User: The target is a DsrE family protein from Bacillota.

Target sequence: MSNKVLIIIATGEKEKALTGFFFAINSLKNEWFESVKVVLMGPSENLMANNQELQELTSDIFKYESPFACRFIAENNGLSENLVGQGYEVEYVGPIIATFIKAGYLPMVY

Starting nanobody, numbered sequentially: QVQLVESGGGLVQAGGSLRLSCAASRRTPDTIFIAWFRQAPGKEREFVAKINDFSDSTTYGDSVKGRFTISRDNAEYLVYLQMDSLKPEDTAVYYCAALQGGPIYSPRSRGMYWGQGTQVTVSS

Co-folded model of the target and the binder:
């Protein structure tokens, strides 16, 4: 039975993205799982690069984990420096997602 | 199960070079990076460099940019740290680590696995 969660935040919709982030933050803070990993891929990268309120509301994540963000999207939209500056690991996330799933992480997509 | 073994440390004069090796034959299935850290006497461990297991993407600490190069040989499960233009300030024990994410030092960090370390001493 998996005790590891992979939270993928792809949405461009503020409230759905916040829901994913808050689940991740609370899971890490309260140690609900053995491991929690977070990956941004898609419209969520523009959302988090350009919305200061969301950056502030979710900043606690960096006390626990550095989320990944997809390099392909970040580079194509000019977001890499911004996301790296916030603390994201900007990488090609396809192999990373696959690695976590093969290691028994249950994916949850927002 | 994680086995990381460092080698290549030694005594070198300032301005010289050394290459450290990390034998990373076993890692957890969720390892994303292999990294080098260092710890000088009386100081906390400092991030030096990391390399992505999948894309050869590299990141360096500010104090070593332009002087150190991390690389790997996937067929041999070796990760190298080429250290050029060495300074006395680079004197430290150098550790290889397997990481599941960014190099966050905290009691709550998970997925960091360390080797035994190798001493690098840079004389004036």
């Amino acid at each position: 039975m998996s005790n590891k969660v992979l939270i993928i935040i792809a949405t461009g919709e503020k409230e759905k993205a916040l829901t994913g982030f808050f689940f991740a933050i609370n899971s890490l803070k309260n140690e609900w799982f053995e491991s929690v990993k977070v990956v941004l891929m898609g419209p969520s990268e523009n959302l988090m690069a350009n919305n200061q309120e969301l950056q502030e509301l979710t900043s606690d994540i960096f006390k626990y984990e550095s989320p990944f963000a997809c390099r392909f999207i970040a580079e194509n939209n000019g977001l890499s420096e911004n996301l790296v500056g916030q603390g994201y690991e900007v990488e090609y996330v396809g192999p990373i997602i696959a690695t976590f799933i093969k290691a028994g992480y249950l994916p949850m997509v927002y | 199960q994680v086995q990381l073994v460092e080698s290549g440390g030694g005594l070198v004069q300032a301005g010289g070079s050394l290459r450290l090796s990390c034998a990373a034959s076993r890692r957890t299935p969720d390892t994303i990076f292999i990294a080098w850290f260092r710890q000088a006497p009386g100081k906390e461990r400092e991030f030096v460099a990391k390399i992505n297991d999948f894309s050869d993407s590299t990141t360096y600490g500010d104090s070593v940019k332009g002087r150190f190069t991390i690389s790997r040989d996937n067929a041999e499960y070796l990760v190298y740290l080429q250290m050029d233009s060495l300074k006395p300030e680079d004197t430290a024990v150098y550790y290889c680590a397997a990481l599941q994410g960014g190099p966050i030092y905290s009691p709550r960090s998970r997925g960091m696995y360390w080797g035994q370390g190798t001493q690098v001493t840079v004389s004036s």

All structures and binding effects here are predicted rather than measured, and may be mistaken.

What does Gly102→Lys do in the nanobody's CDR3?

Expert: Computed binding goes down sharply. The glycine lies just within reach of target Ser66 and Glu89, and with lysine the complex cannot be modelled reliably. A positive charge might seem to suit Glu89, but the long side chain may not fit, or the loop may need glycine's flexibility. The starting design remains the reference.

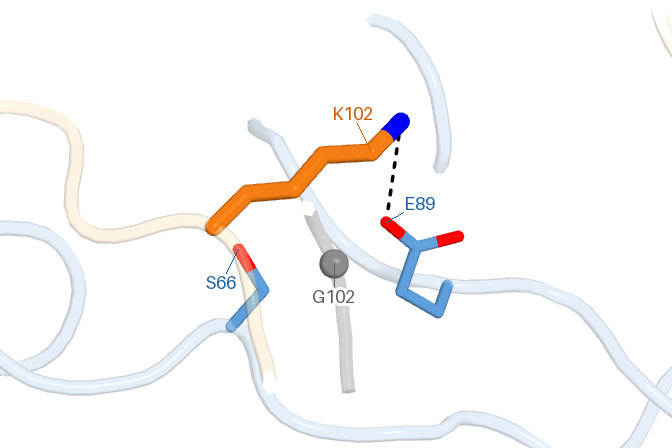
Gly102→Lys near target Ser66 and Glu89, with the old side chain gray, the new one orange and target residues blue. In every panel, a dashed line is a polar contact in that particular model; a bond that most other predictions lack is treated as absent in the text.

User: What about Ile32→Arg in CDR1, with Pro103→Thr and Ile104→Glu in CDR3?

Expert: This design is far inferior by the score, and its placement is uncertain. Ile32 rests against a hydrophobic patch of target Phe68, Ile96, Thr99 and Phe100, whereas Pro103 and Ile104 only graze the target. Putting a charge in that patch is a plausible cause, though the three effects cannot be separated.

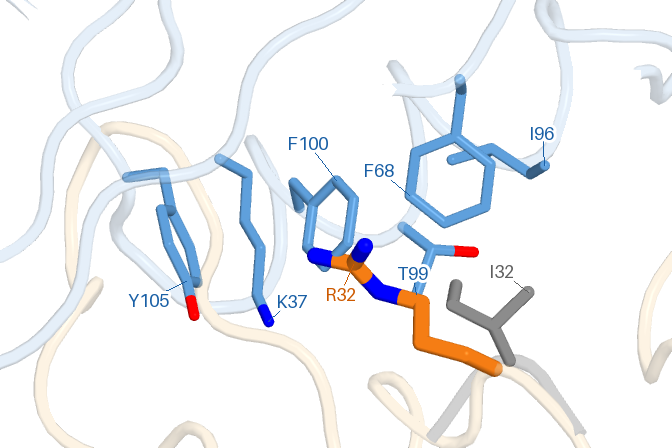
Ile32→Arg overlaid on the reference pose, near target Phe68, Ile96, Thr99 and Phe100.

User: How does Phe54→Ile in CDR2 fare alongside Gln100→Val and Gly102→Leu in CDR3?

Expert: Predicted affinity falls steeply, and no dependable binding mode emerges. In the reference, Phe54 covers target Pro95 and Thr99, and Gln100 leans on target Lys37. Losing a flat ring, removing a polar group beside lysine and adding bulk at 102 could each contribute.

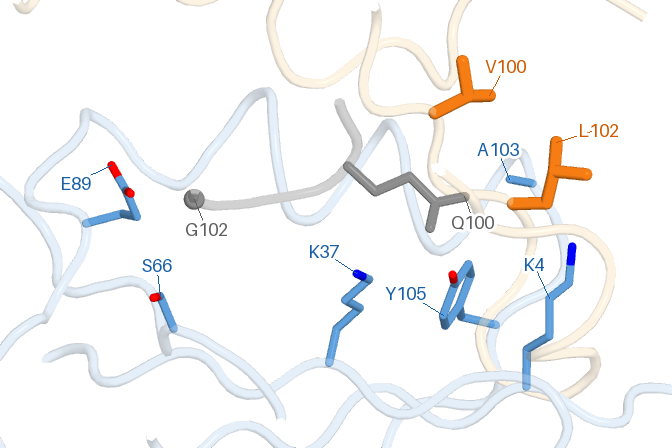
Gln100→Val and Gly102→Leu overlaid on the reference pose, near target Lys37, Ser66 and Glu89.

User: And Asp53→Leu in CDR2, with Ile104→Gly and Arg108→Lys in CDR3?

Expert: The design underperforms badly in silico and has no trustworthy pose. Asp53 makes no lasting contact, Ile104 brushes target Phe62 and Ser66, and Arg108 forms a salt bridge with target Glu31. Lysine keeps the charge but may not reproduce arginine's geometry, and another glycine could loosen the loop.

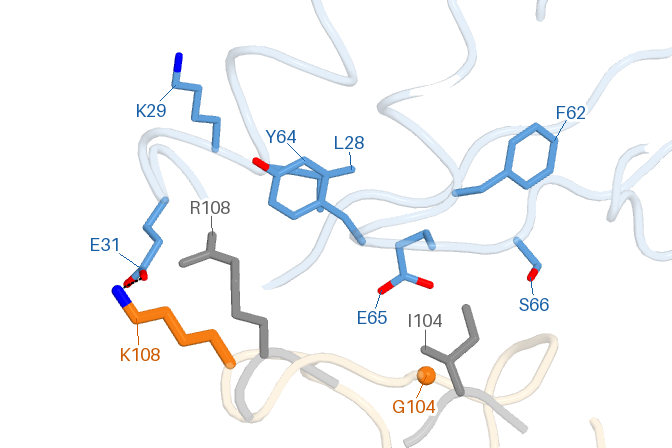
Arg108→Lys and Ile104→Gly near target Glu31, Phe62 and Ser66.

User: What comes of Pro29→Ser in CDR1, plus Gln100→Asn and Tyr105→Thr in CDR3?

Expert: Computed binding goes up, and this design becomes the reference. Asn100 keeps glutamine's contact with target Lys37 while adding hydrogen bonds to it, one involving backbone, and another to target Tyr105. The shorter amide seems well placed, though it cannot take sole credit. Ser29 touches target Ala103 more lightly than proline does, and Thr105 grazes target Tyr64 and Glu65, where the nanobody's tyrosine has no stable contact.

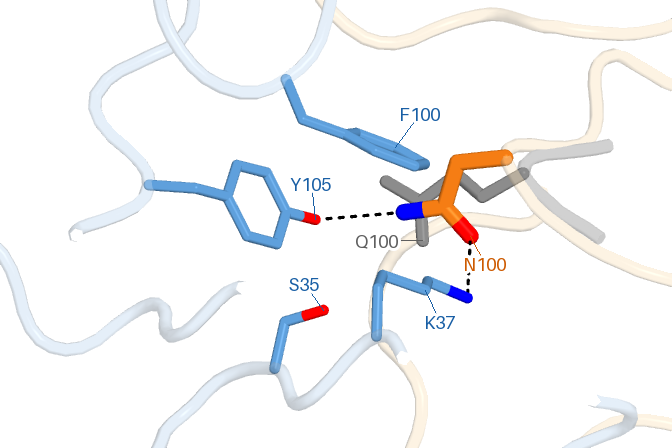
Gln100→Asn near target Ser35, Lys37, Phe100 and Tyr105.

User: What does Asp53→Leu do by itself?

Expert: It is predicted to be neutral, so the reference stays. Neither side chain engages the target consistently. Elsewhere, Asp30 loses its packing against target Tyr105, Ile32 its contact with target Phe68, and Ser57 its hydrogen bond to target Glu91, at no evident cost. This suggests the leucine alone does not account for the earlier drop with Ile104→Gly and Arg108→Lys.

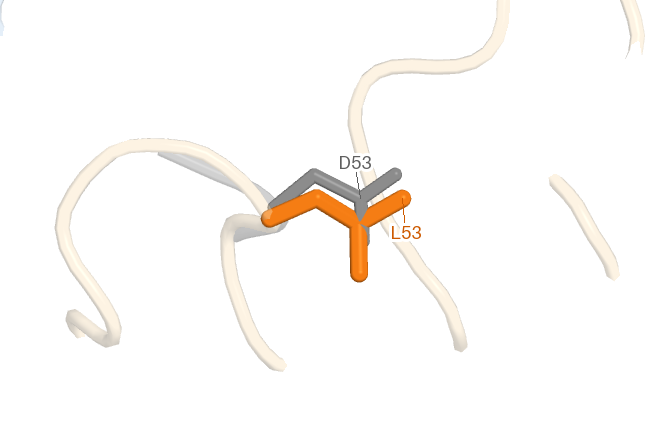
Asp53→Leu, with no target residue close enough to be drawn.

User: Suppose Asp53→Leu comes with Ile34→Met in CDR1 and Ser106→Ala in CDR3?

Expert: Predicted affinity rises, and all three enter the reference. None of the new residues holds a steady target contact, and Ala106 gives up the serine's contact with target Tyr64. In CDR2, Lys50 gains a salt bridge to target Glu91, while Ser57 loses its hydrogen bond to that glutamate. Since Leu53 alone is neutral, the benefit probably depends on one or both of the others, perhaps through loop positioning.

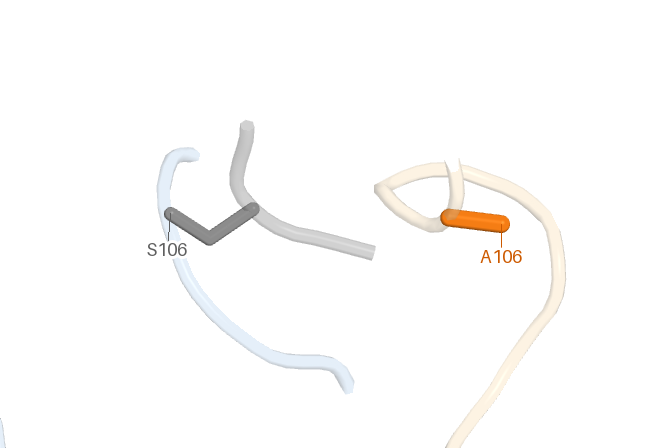
Ser106→Ala, with the previous binder overlaid on the new pose and no target residue close enough to be drawn.

User: How about Ser29→Thr, Ser57→Tyr and Gly102→Ile, one in each CDR?

Expert: The combination is predicted to be strongly deleterious. Tyr57 lies against target Arg71 in place of serine's hydrogen bond, and Ile102 skims target Glu65 instead of Ser66 and Glu89. Thr29 keeps serine's light contacts. The nanobody shifts, and Asp30 loses its hydrogen bond to target Tyr105, so the added bulk may be displacing it.

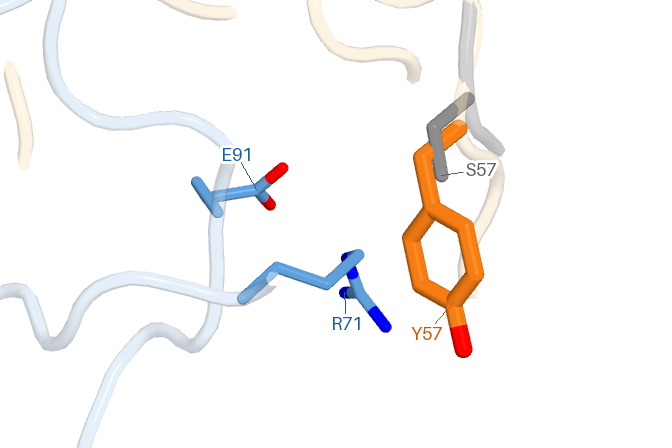
Ser57→Tyr near target Arg71 and Glu91.

User: What is the effect of Met112→Ala in CDR3?

Expert: The design is superior by the score and takes over as the reference. Neither methionine nor alanine makes a persistent contact with the target, so the interface does not explain the gain. An effect on the shape of CDR3 is possible.

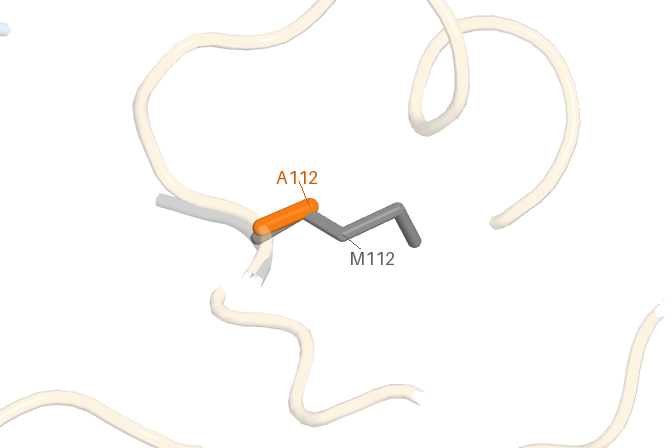
Met112→Ala, with no target residue close enough to be drawn.

User: And Phe33→His in CDR1?

Expert: Computed binding goes down by a wide margin. Phe33 sits against target Phe68 and Glu91, and histidine trades that packing for a hydrogen bond to target Glu89. Around target Glu91, Ser55 and Ser57 gain hydrogen bonds and Asn52 gains packing, but Asn52's hydrogen bond and Lys50's salt bridge disappear. The new polar contacts apparently cannot replace a larger, more hydrophobic ring and the arrangement it supports.

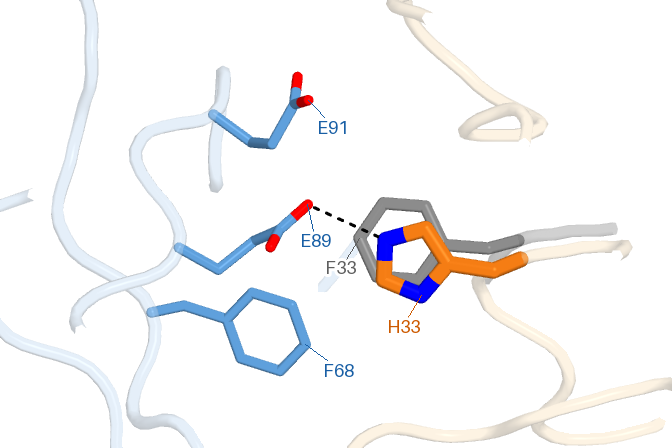
Phe33→His near target Phe68, Glu89 and Glu91.

User: What happens with Asn100→Leu, Gly102→Ala and Pro103→Thr in CDR3?

Expert: Predicted affinity falls heavily, and the nanobody can no longer be placed with confidence. Leucine is close to asparagine in size, but its side chain cannot hydrogen-bond to target Lys37. Gly102 and Pro103 only brush target Glu89, yet replacing both may reshape the loop. Any of these could matter.

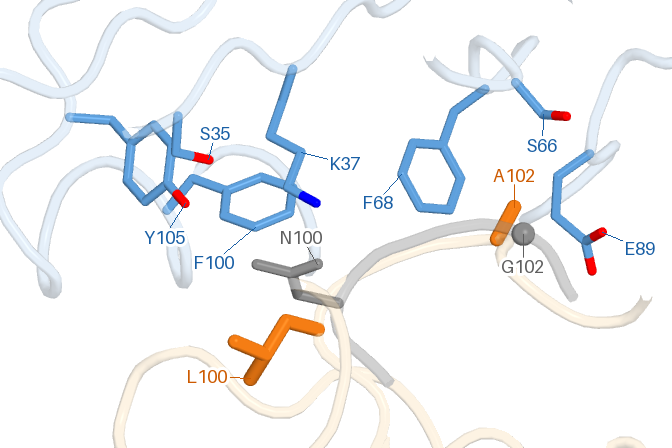
Asn100→Leu and Gly102→Ala near target Lys37, Ser66 and Glu89.

User: How do Ser29→Asn and Ile32→Tyr in CDR1 work with Phe54→Tyr in CDR2?

Expert: They underperform severely in silico, leaving the pose unresolved. In the reference, Ser29 meets target Ala103, Ile32 fills the patch around target Phe68 and Ile96, and Phe54 lies over target Pro95 and Thr99. All three replacements are larger, and the tyrosines bring hydroxyls to a mostly nonpolar surface, so crowding or unsatisfied polar groups may be responsible.

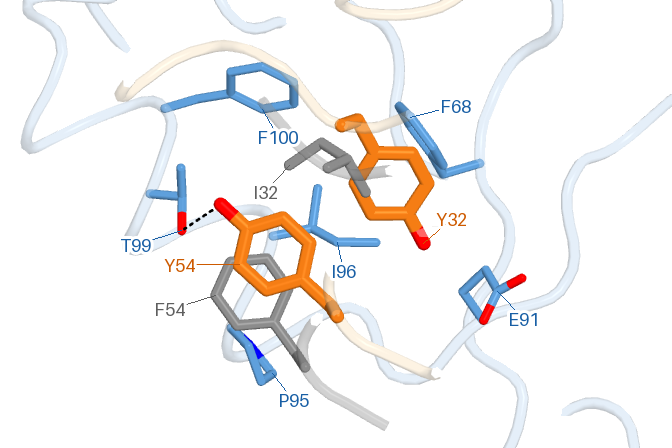
Ile32→Tyr and Phe54→Tyr near target Phe68, Pro95, Ile96, Thr99 and Phe100.

User: What about Ser29→Arg and Asp30→Thr in CDR1, with Gly101→Pro in CDR3?

Expert: This design is greatly inferior by the score, with no reliable model of the complex. Asp30 contacts target Phe100 and hydrogen-bonds to target Tyr105, a bond threonine may be too short to keep. Arginine adds bulk beside target Ala103, and proline restricts the backbone where Gly101 passes target Lys37 and Phe68. Their individual costs are unknown.

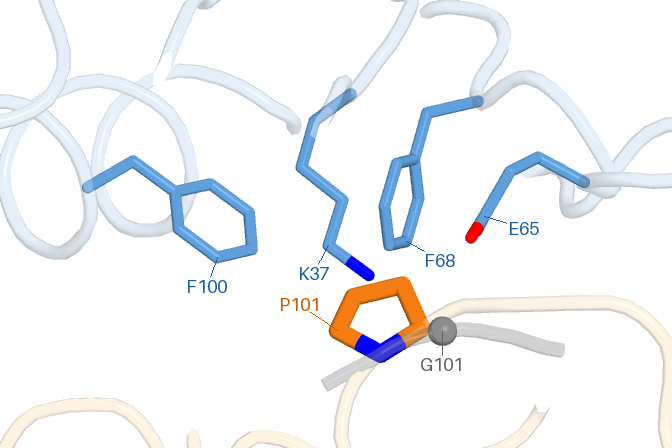
Gly101→Pro near target Lys37, Glu65, Phe68 and Phe100.

User: And the charged substitutions Ser29→Lys, Ser57→Asp and Asn100→Arg?

Expert: Computed binding goes down drastically, and the binding mode is uncertain. Aspartate could in principle pair with target Arg71, Ser57's hydrogen-bond partner, but target Glu91 is also nearby. Arg100 would bring a positive charge toward target Lys37, where asparagine makes hydrogen bonds. Repulsion at either site is plausible, as is crowding by Lys29.

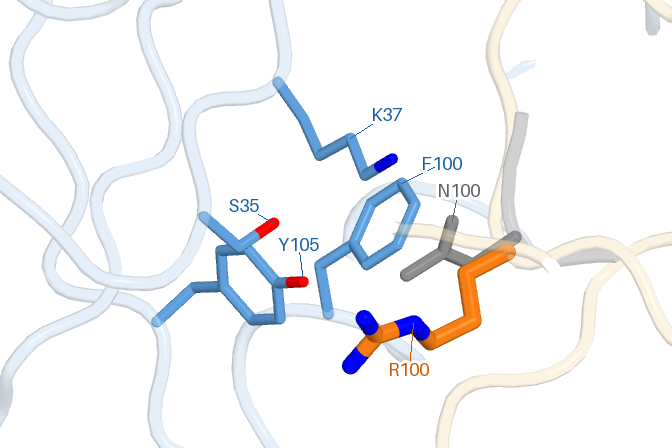
Asn100→Arg near target Ser35, Lys37, Phe100 and Tyr105.

User: What do Asp30→Val, Asn52→Tyr and Thr105→Trp do, across the three CDRs?

Expert: Together they are predicted to be deleterious, despite several new contacts. Trp105 extends threonine's contact with target Tyr64 to Phe62 and Lys63, and hydrogen-bonds to Phe62's backbone. Tyr52 lies against target Glu91 and Ile96, exchanging asparagine's hydrogen bond to Glu91 for one to the backbone of target Tyr92. Val30 still meets target Phe100 but cannot bond to target Tyr105. Lys50's salt bridge to target Glu91 and Phe54's contact with target Thr99 also go, and these losses seem to outweigh the extra packing.

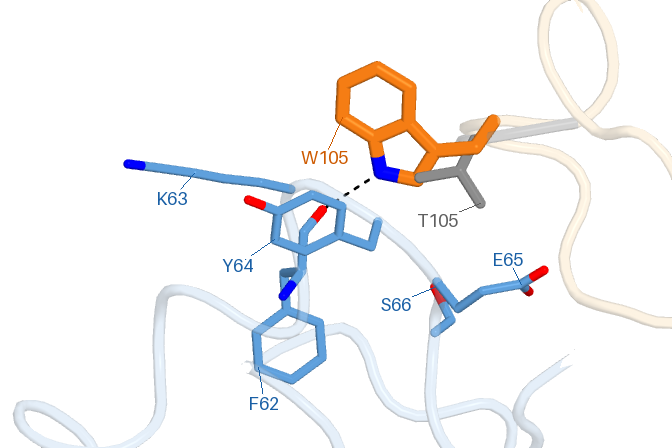
Thr105→Trp near target Phe62, Lys63 and Tyr64.

User: What about Phe33→Tyr in CDR1, with Gly102→Ser and Arg110→Gln in CDR3?

Expert: Predicted affinity is essentially unchanged, so the reference stands. Unlike histidine, Tyr33 preserves the packing against target Phe68 and Glu91, and it adds hydrogen bonds to target Glu89 and Glu91. Ser102 also bonds to Glu89, suggesting there is room for a small polar side chain. Neither residue at 110 has a steady contact here. Lys50 loses its salt bridge to Glu91, which may offset the gains.

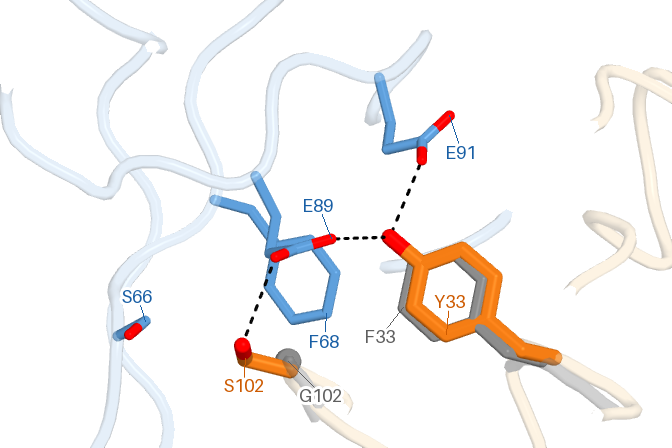
Phe33→Tyr and Gly102→Ser near target Ser66, Phe68, Glu89 and Glu91.

User: Which design is best overall, and what does this target want from a binder?

Expert: The best carries Pro29→Ser, Ile34→Met, Asp53→Leu, Gln100→Asn, Tyr105→Thr, Ser106→Ala and Met112→Ala. It far outperforms the start in silico, and its interface is modelled with confidence.

Final sequence: QVQLVESGGGLVQAGGSLRLSCAASRRTSDTIFMAWFRQAPGKEREFVAKINLFSDSTTYGDSVKGRFTISRDNAEYLVYLQMDSLKPEDTAVYYCAALNGGPITAPRSRGAYWGQGTQVTVSS

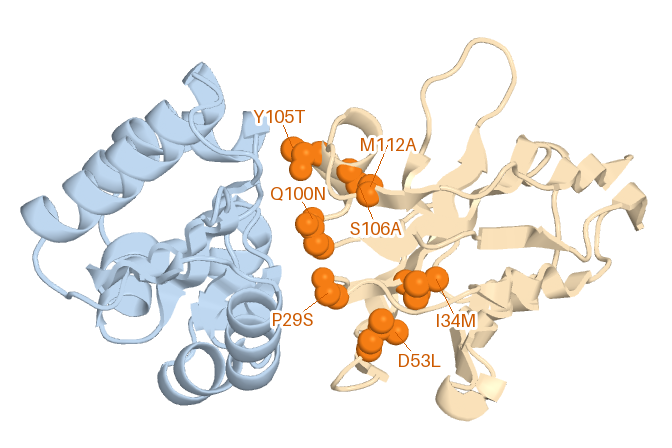
The final complex, with the target pale blue, the nanobody pale orange and side chains that differ from the start as orange spheres.

The predictions favor a hydrophobic centre: Ile32 against target Phe68, Ile96, Thr99 and Phe100, Phe54 over target Pro95 and Thr99, and phenylalanine, or possibly tyrosine, at 33 against target Phe68 and Glu91.

Around it they favor matched polar groups. Lys50 pairs with target Glu89 and Glu91, while hydrogen bonds join Asn52 to target Glu91, Ser57 to target Arg71, Asp30 to target Tyr105 and Asn100 to target Lys37. Small residues appear to suit the edges, with Ser29 by target Ala103, Thr105 by target Tyr64, and glycine or serine at 102. Away from the interface, they prefer alanine to methionine at 112.

The clearest things to avoid are histidine at 33 and lysine at 102, each predicted to be very costly alone. Charge or bulk at 32, a hydrophobic or positive residue at 100, and large side chains at 29, 52, 57 or 102 also look unfavorable, though that evidence comes from combined substitutions.